# Binding the strand face of a multi-ubiquitin domain protein

The binder covers a patch of β-strands and adjoining loops, rich in threonine and arginine, on a multi-ubiquitin domain-containing protein from Actinomycetes. It is a 94-residue minibinder that meets this surface with helices 4 and 5. All structures and binding effects here come from a model, so experiments might show something different.

Target sequence: MTAATQEQSKQKDKQFEVAINGTEMSLDHDVLTYEELGQLAHPGHDPEARFTVTYRNADPSRGGQLNGTLIAGEKVTVKKKGTTFDVRLTTRS

Starting binder: SEMEALEDAADEVMEVIDKTGDVKKVIQAAWNAFKPFVPDSVKGKEEKALKSGTIPALTDFLLTIANQFSDPEAQKFMGNLAVGASEQLAEKNS

The predicted pose of the binder on its target:
Amino acid sequence: MTAATQEQSKQKDKQFEVAINGTEMSLDHDVLTYEELGQLAHPGHDPEARFTVTYRNADPSRGGQLNGTLIAGEKVTVKKKGTTFDVRLTTRS
Amino acid sequence: SEMEALEDAADEVMEVIDKTGDVKKVIQAAWNAFKPFVPDSVKGKEEKALKSGTIPALTDFLLTIANQFSDPEAQKFMGNLAVGASEQLAEKNS
């Protein structure tokens, strides 16, 4: 949190601000996978964990959807700001 | 098939959205349409959503329902419904 602030300021032009389950995060890449979202939302999850992943206000400019759902193996492109995710563990089935 | 039954239930909810912008009526319609697919305990989540009566509360309730499914096709269908219904209802209430 020290002198690295100026180095991270140079990276801010490539930072993507998302919210995952209401928690804001700053990412250095704009393509997120179902698997990465599961890890970000539920670190230490069971290797066989399954998730319900929905997104809003993503970036549709490269052929994706503005809003939608991801299943295993899928990915979504996010905007610089405003893309949000809900990532829930599937616990009963 | 289960997917055909889910599609029929979703159509019922979307029909209610077409007829009304009343979020509480849509929450009630979602419970009535999807209760055959989920444990009775999910009724408590409908009651919580009804107390709020907001579009975010409807979305949370639909995502709770979606989370009851283990089949990826059903999960994706239900997740898309949760997002799509909330967007359409928000447009109707704008």
């Amino acid at each position: 949190m020290t002198a690295a602030t100026q180095e991270q300021s140079k990276q801010k032009d490539k930072q993507f601000e998302v919210a995952i389950n209401g928690t804001e995060m700053s990412l250095d890449h704009d393509v997120l996978t179902y698997e990465e979202l599961g890890q970000l939302a539920h670190p230490g999850h069971d290797p066989e964990a399954r998730f319900t992943v929905t997104y809003r206000n993503a970036d549709p400019s490269r052929g994706g959807q503005l809003n939608g759902t991801l299943i295993a193996g899928e990915k979504v492109t996010v905007k610089k700001k405003g893309t949000t995710f809900d990532v829930r563990l599937t616990t009963r089935s | 098939s289960e997917m055909e039954a889910l599609e029929d239930a979703a159509d019922e909810v979307m029909e209610v959205i077409d007829k009304t912008g009343d979020v509480k009526k849509v929450i009630q319609a979602a419970w009535n349409a999807f209760k055959p697919f989920v444990p009775d305990s999910v009724k408590g989540k409908e009651e919580k959503a009804l107390k709020s009566g907001t579009i975010p509360a409807l979305t949370d309730f639909l995502l709770t329902i979606a989370n009851q499914f283990s089949d990826p096709e059903a999960q994706k269908f239900m997740g898309n419904l949760a997002v799509g219904a909330s967007e359409q209802l928000a447009e109707k209430n704008s």

Each round makes substitutions in the parent sequence, the best design up to that point.

## The loop between the helices and its flanks

Round 1 combines N67Y in helix 4 with F69H in the following loop, and predicted binding is weaker. Binder Asn67 hydrogen-bonds to target Thr52 and the Leu89 backbone, while binder Phe69 only grazes target Thr90. The variant cannot be placed reliably. A bulky ring may not fit the asparagine's polar site, but neither substitution is tested alone.

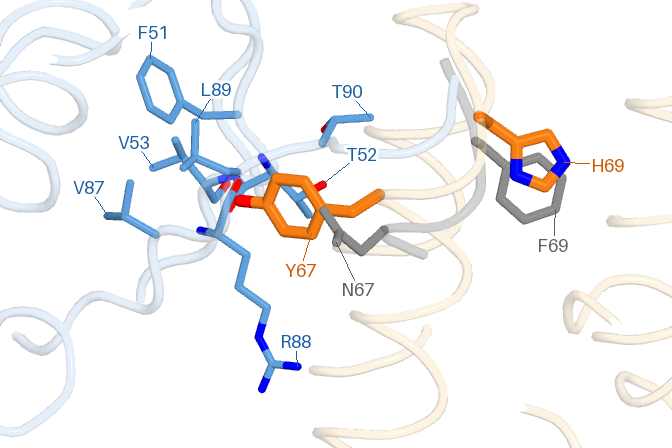
N67Y and F69H overlaid on the parent's pose near target Thr52, Leu89 and Thr90, with old side chains gray, new ones orange and target residues blue. Throughout, dashed lines are the polar contacts of just the one model drawn; some don't hold up in repeat predictions, and the text doesn't count them.

In round 2, S70T in the loop and V83E in helix 5 lower predicted affinity. Binder Ser70 scarcely reaches the target, whereas Val83 rests against target Thr54, Arg56 and Asn67. No dependable complex emerges, possibly because burying a charge in place of valine is costly.

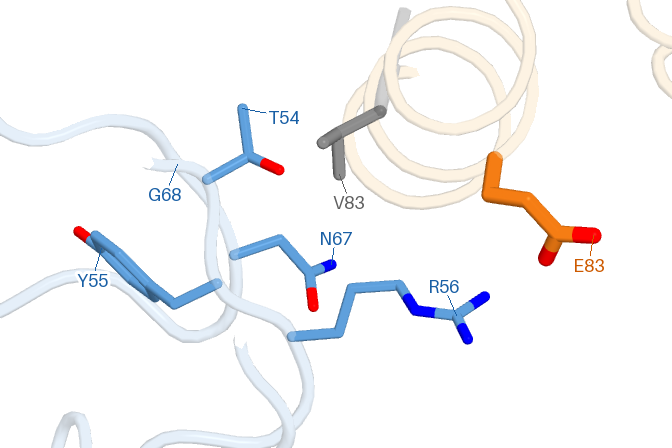
V83E beside target Thr54, Arg56 and Asn67.

Round 3 makes Q75R in helix 5, and the variant is predicted to bind far more tightly. The glutamine hydrogen-bonds to target Thr52 and Thr90; the arginine instead lies against Thr90, close to the like charge of target Arg50. Its long side chain may pack usefully, but these contacts do not explain so large a gain. Q75R enters the parent sequence.

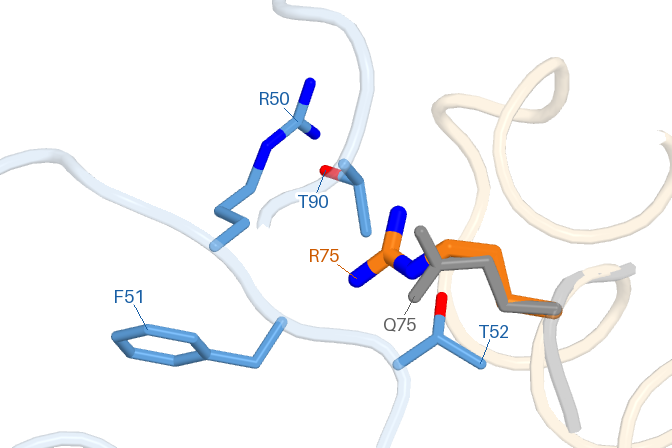
Q75R among target Arg50, Thr52 and Thr90.

## Helix 4 and target Arg88

With T59E and D60E in round 4, predicted affinity falls steeply. Binder Thr59 only brushes target Arg56, but Asp60 forms a salt bridge with target Arg88. The model finds no convincing arrangement for the variant. Glutamate keeps the charge at position 60, so its extra length, or the new acid next door, may be responsible.

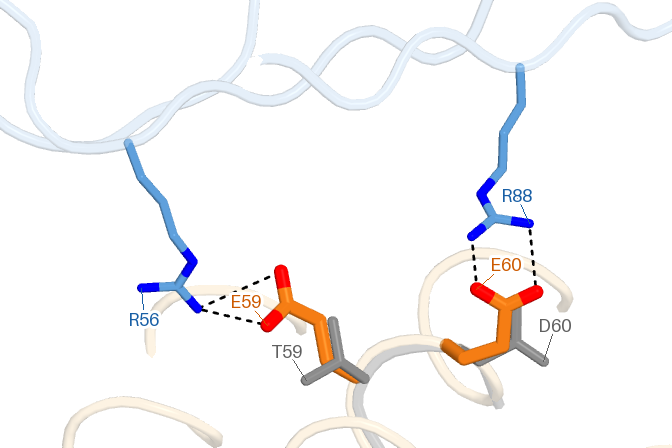
T59E and D60E with target Arg56 and Arg88.

Round 5 pairs D60Q with P72V in helix 5, and predicted binding is much weaker. The salt bridge to target Arg88 becomes a neutral hydrogen bond, while valine sits on target Ile71 as proline does. Binder Thr64 gains a hydrogen bond to Arg88, and binder Ser70 loses a backbone hydrogen bond to target Arg50. The missing charge is a plausible cause, although the proline may also matter.

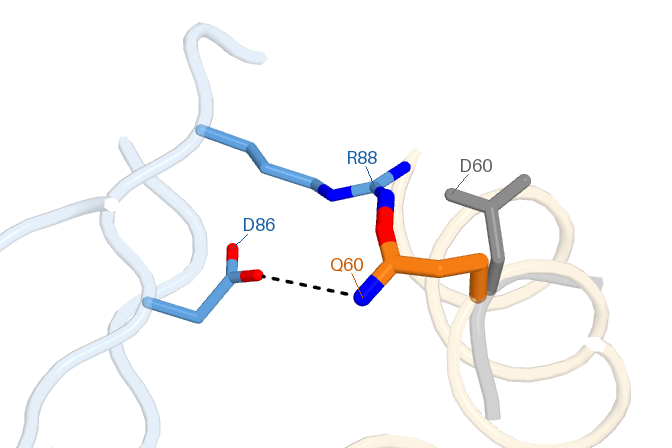
D60Q near target Asp86 and Arg88.

Round 6 tries N67D, and predicted affinity rises. The aspartate keeps the hydrogen bond to target Thr52 and the packing against Thr90. It gives up hydrogen bonds to target Leu89 and Thr91, but now leans on Arg88 and forms a salt bridge with it. Binder Thr64 also hydrogen-bonds to Arg88, and binder Arg75 settles against Thr52. Adding charge without bulk appears to suit this site, and N67D is carried forward.

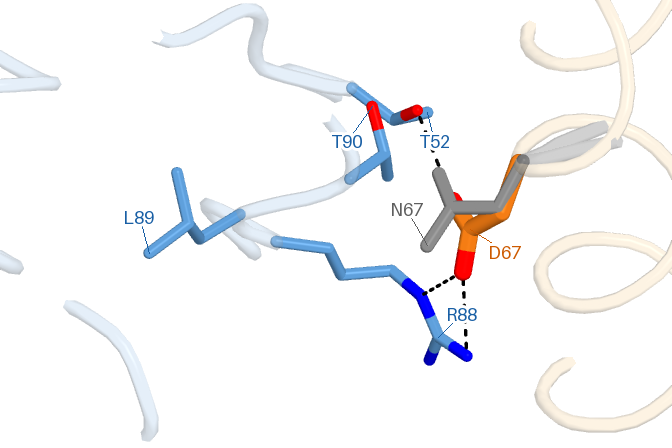
N67D among target Thr52, Arg88 and Thr90.

## Helix 5 across the strands

After N80Y in round 7, the design is far less likely to bind, by the model. Binder Asn80 hydrogen-bonds with both the backbone and the side chain of target Thr69. The tyrosine variant has no reliable placement, probably because a large ring cannot reproduce the compact amide's geometry.

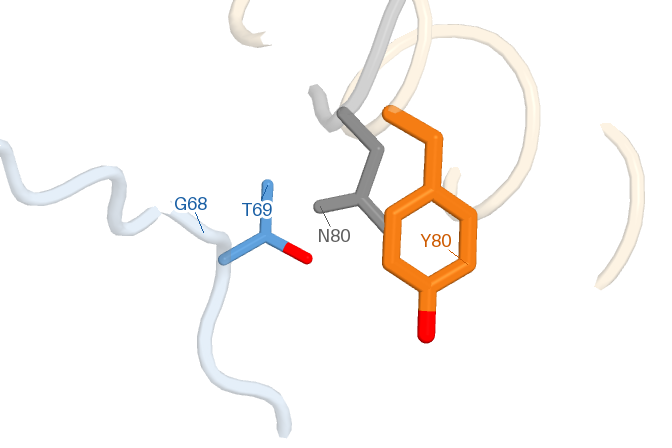
N80Y beside target Gly68 and Thr69.

Round 8 introduces S86R, and predicted binding is much weaker. Binder Ser86 hydrogen-bonds to target Arg56, and with arginine there the model cannot settle on a complex. Repulsion between the positive side chains is a likely reason.

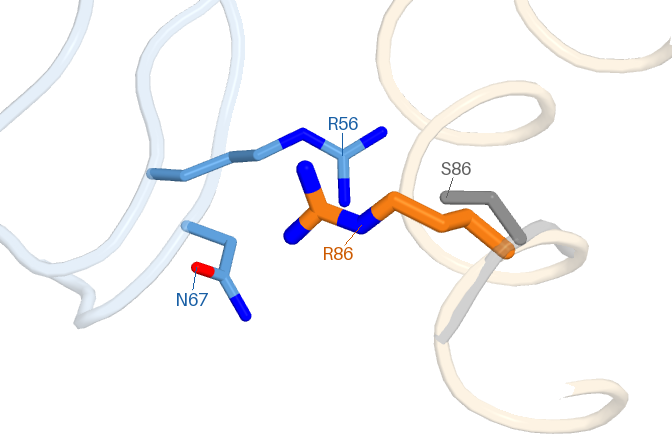
S86R overlaid on the parent's pose near target Arg56 and Asn67.

L63V in helix 4 and V83Q come together in round 9, where predicted affinity falls sharply. Binder Leu63 lies against target Arg88, and binder Val83 covers the patch around target Thr54. The variant's contacts are uncertain. Shortening one nonpolar side chain and making the other polar could loosen both helices.

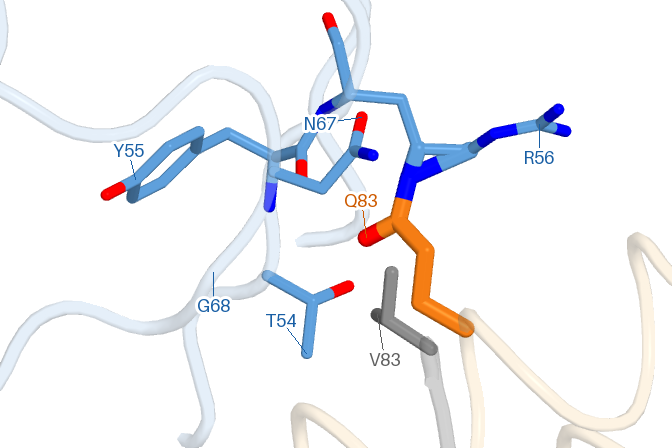
V83Q facing target Thr54, Arg56 and Asn67.

The round 10 variant, with P72L and E87L, is predicted to bind far more weakly. In the parent sequence, Pro72 touches target Ile71 and Glu87 forms a salt bridge with target Arg56. Leucine cannot pair with a charge, but without a trustworthy structure or separate tests, the loss cannot be assigned to either substitution.

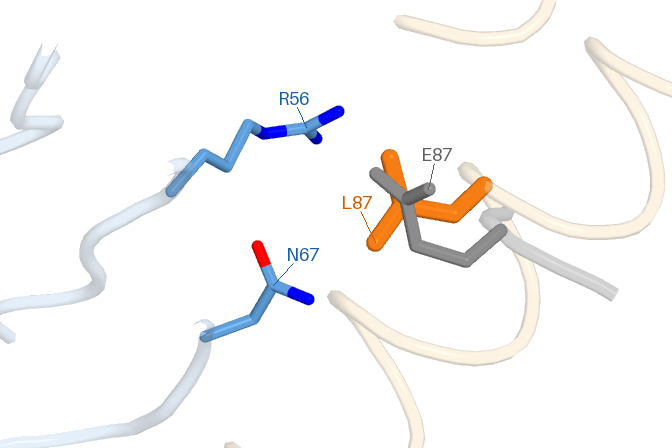
E87L near target Arg56 and Asn67.

Round 11 makes R75P and G79Q, and predicted binding weakens greatly. Binder Arg75 rests on target Thr52 and hydrogen-bonds to Thr90, while binder Gly79 just reaches target Thr54 and Thr69. No clear binding mode remains. Proline may distort helix 5, and glutamine may crowd its approach to the strands.

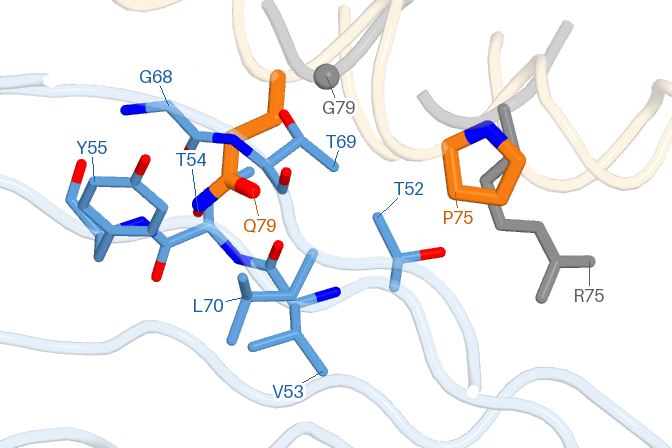
R75P and G79Q overlaid on the parent's pose by target Thr52, Thr54 and Thr69.

With N80H in round 12, predicted affinity falls a long way. The model no longer places the binder with confidence. Histidine can form hydrogen bonds, but apparently cannot replace those of asparagine with target Thr69. Together with the tyrosine result, this suggests that size and shape matter here as well as polarity.

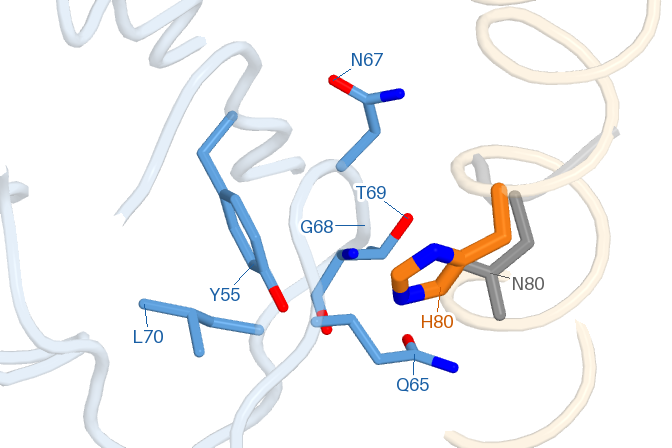
N80H overlaid on the parent's pose near target Asn67, Gly68 and Thr69.

## Around target Arg50 and Arg56

Round 13 combines S70E and S86E, and predicted binding is stronger. Binder position 70 only skims target Arg50, before and after. At binder position 86, a hydrogen bond to target Arg56 becomes a salt bridge, while binder Glu87 loses its own bridge to that arginine. The new pairing may be better placed, though its effect is not isolated. Both substitutions join the parent sequence.

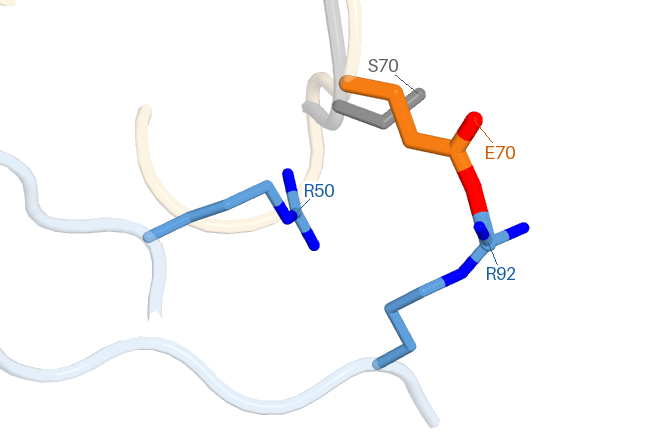
S70E with target Arg50 and Arg92.

V83S, in round 14, leaves the design much less likely to bind, by the model. The valine fits against target Thr54 and Asn67, and the serine variant yields no dependable complex. A small hydroxyl side chain probably leaves that surface poorly covered.

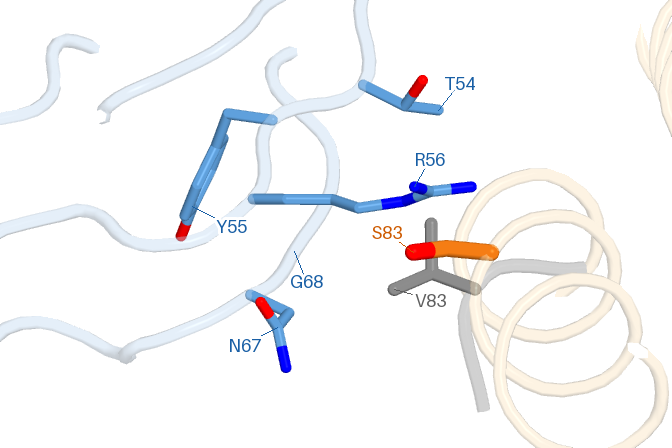
V83S opposite target Thr54, Arg56 and Asn67.

Round 15 reverses a charge with R75E, and predicted affinity falls sharply. The glutamate forms a salt bridge with target Arg50 and a hydrogen bond to Thr52. However, the arginine's hydrogen bond to the target Phe51 backbone and its contacts with Thr90 disappear, and binder Asp67 stops packing against target Arg88. These losses seem to outweigh the better charge match.

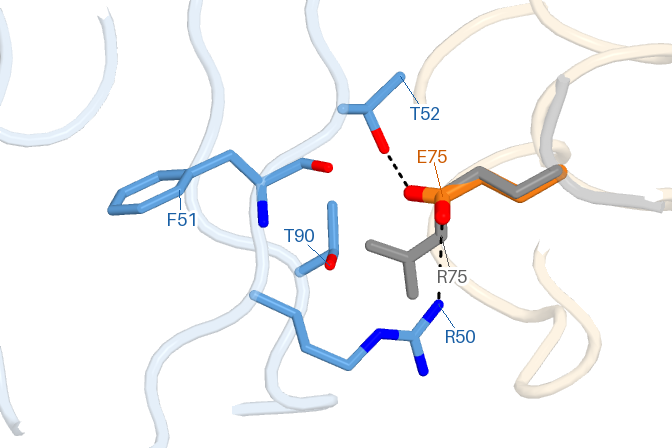
R75E among target Arg50, Phe51, Thr52 and Thr90.

In round 16, E86A is predicted to bind far more weakly. Alanine cannot keep the salt bridge to target Arg56, and the binder's placement becomes uncertain. This single substitution supports the idea that the acid at position 86 is important.

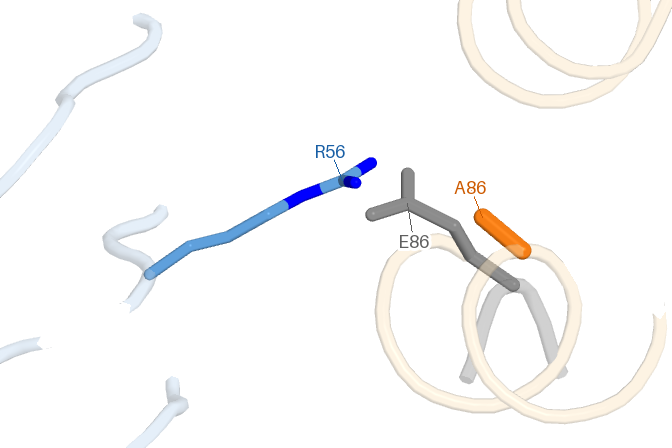
E86A beside target Arg56.

Round 17 tries V83L, and predicted affinity is essentially unchanged. Leucine retains the packing against target Thr54 and Asn67 and also reaches Arg56 and Gly68. The site seems to accept a larger nonpolar side chain without rewarding it, and the parent sequence keeps valine.

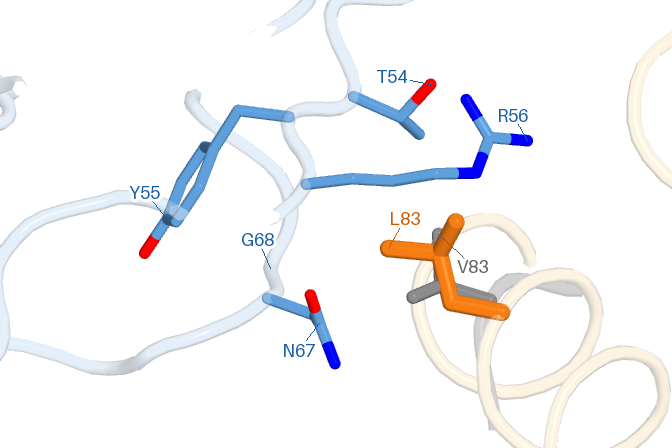
V83L with target Thr54, Arg56, Asn67 and Gly68.

## The surface around target Arg88

For L63Q in helix 4 and G79Y in helix 5, in round 18, predicted binding is much weaker. Binder Leu63 packs against target Arg88, and binder Gly79 makes light contact with target Thr54 and Thr69. The variant has no credible docking. Lost nonpolar contact or crowding by tyrosine could each explain this, as neither position is changed alone.

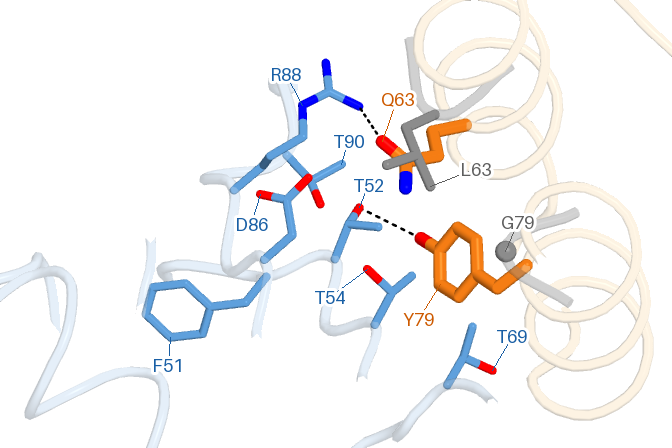
L63Q and G79Y near target Thr54, Thr69 and Arg88.

Round 19 makes D60L, and predicted affinity falls steeply. Leucine hardly reaches target Arg88, so the aspartate's salt bridge is gone. Binder Thr64 loses its hydrogen bond to Arg88, binder Asp67 its packing there, and binder Arg75 its bond to the target Phe51 backbone. Asp60 may therefore hold the arginine in position for its neighbours.

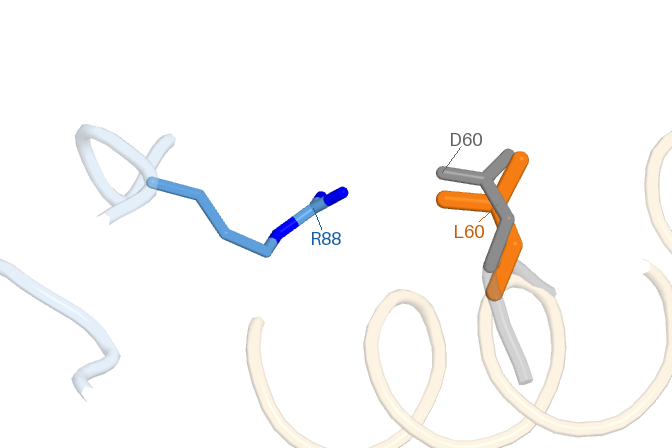
D60L beside target Arg88.

## The interface as a whole

The best design is the one from round 13, carrying N67D, S70E, Q75R and S86E. It is predicted to bind far more tightly than the start, with a confidently modelled interface.

Final binder: SEMEALEDAADEVMEVIDKTGDVKKVIQAAWNAFKPFVPDSVKGKEEKALKSGTIPALTDFLLTIADQFEDPEARKFMGNLAVGAEEQLAEKNS

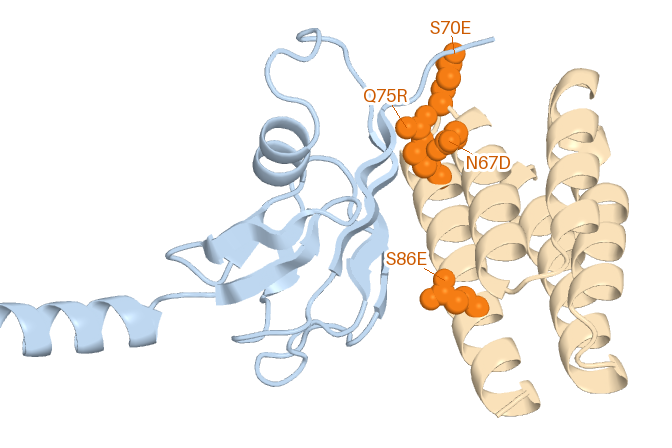
The final complex, with the target pale blue, the binder pale orange and side chains that differ from the start as orange spheres.

The predictions favor acids facing two of the target's arginines: binder Asp60 and Asp67 at Arg88, supported by binder Leu63 and Thr64, and binder Glu86 at Arg56. Charge matching has limits, however. At binder position 75 they prefer arginine, which reaches target Phe51, Thr52 and Thr90 despite the nearby Arg50.

Along helix 5, they favor a compact amide at position 80 for target Thr69, and valine or leucine at 83 over target Thr54 and Asn67. Binder Pro72 and Lys76 cover target Ile71, and the lysine, which is never varied, pairs with target Glu74. By the model, the things to avoid are rings at 80, polar side chains at 83, glutamate at 75, and loss of the acid at 60 or 86. Replacing binder Leu63, Pro72 or Gly79 also looks unfavorable, though that evidence comes only from paired substitutions.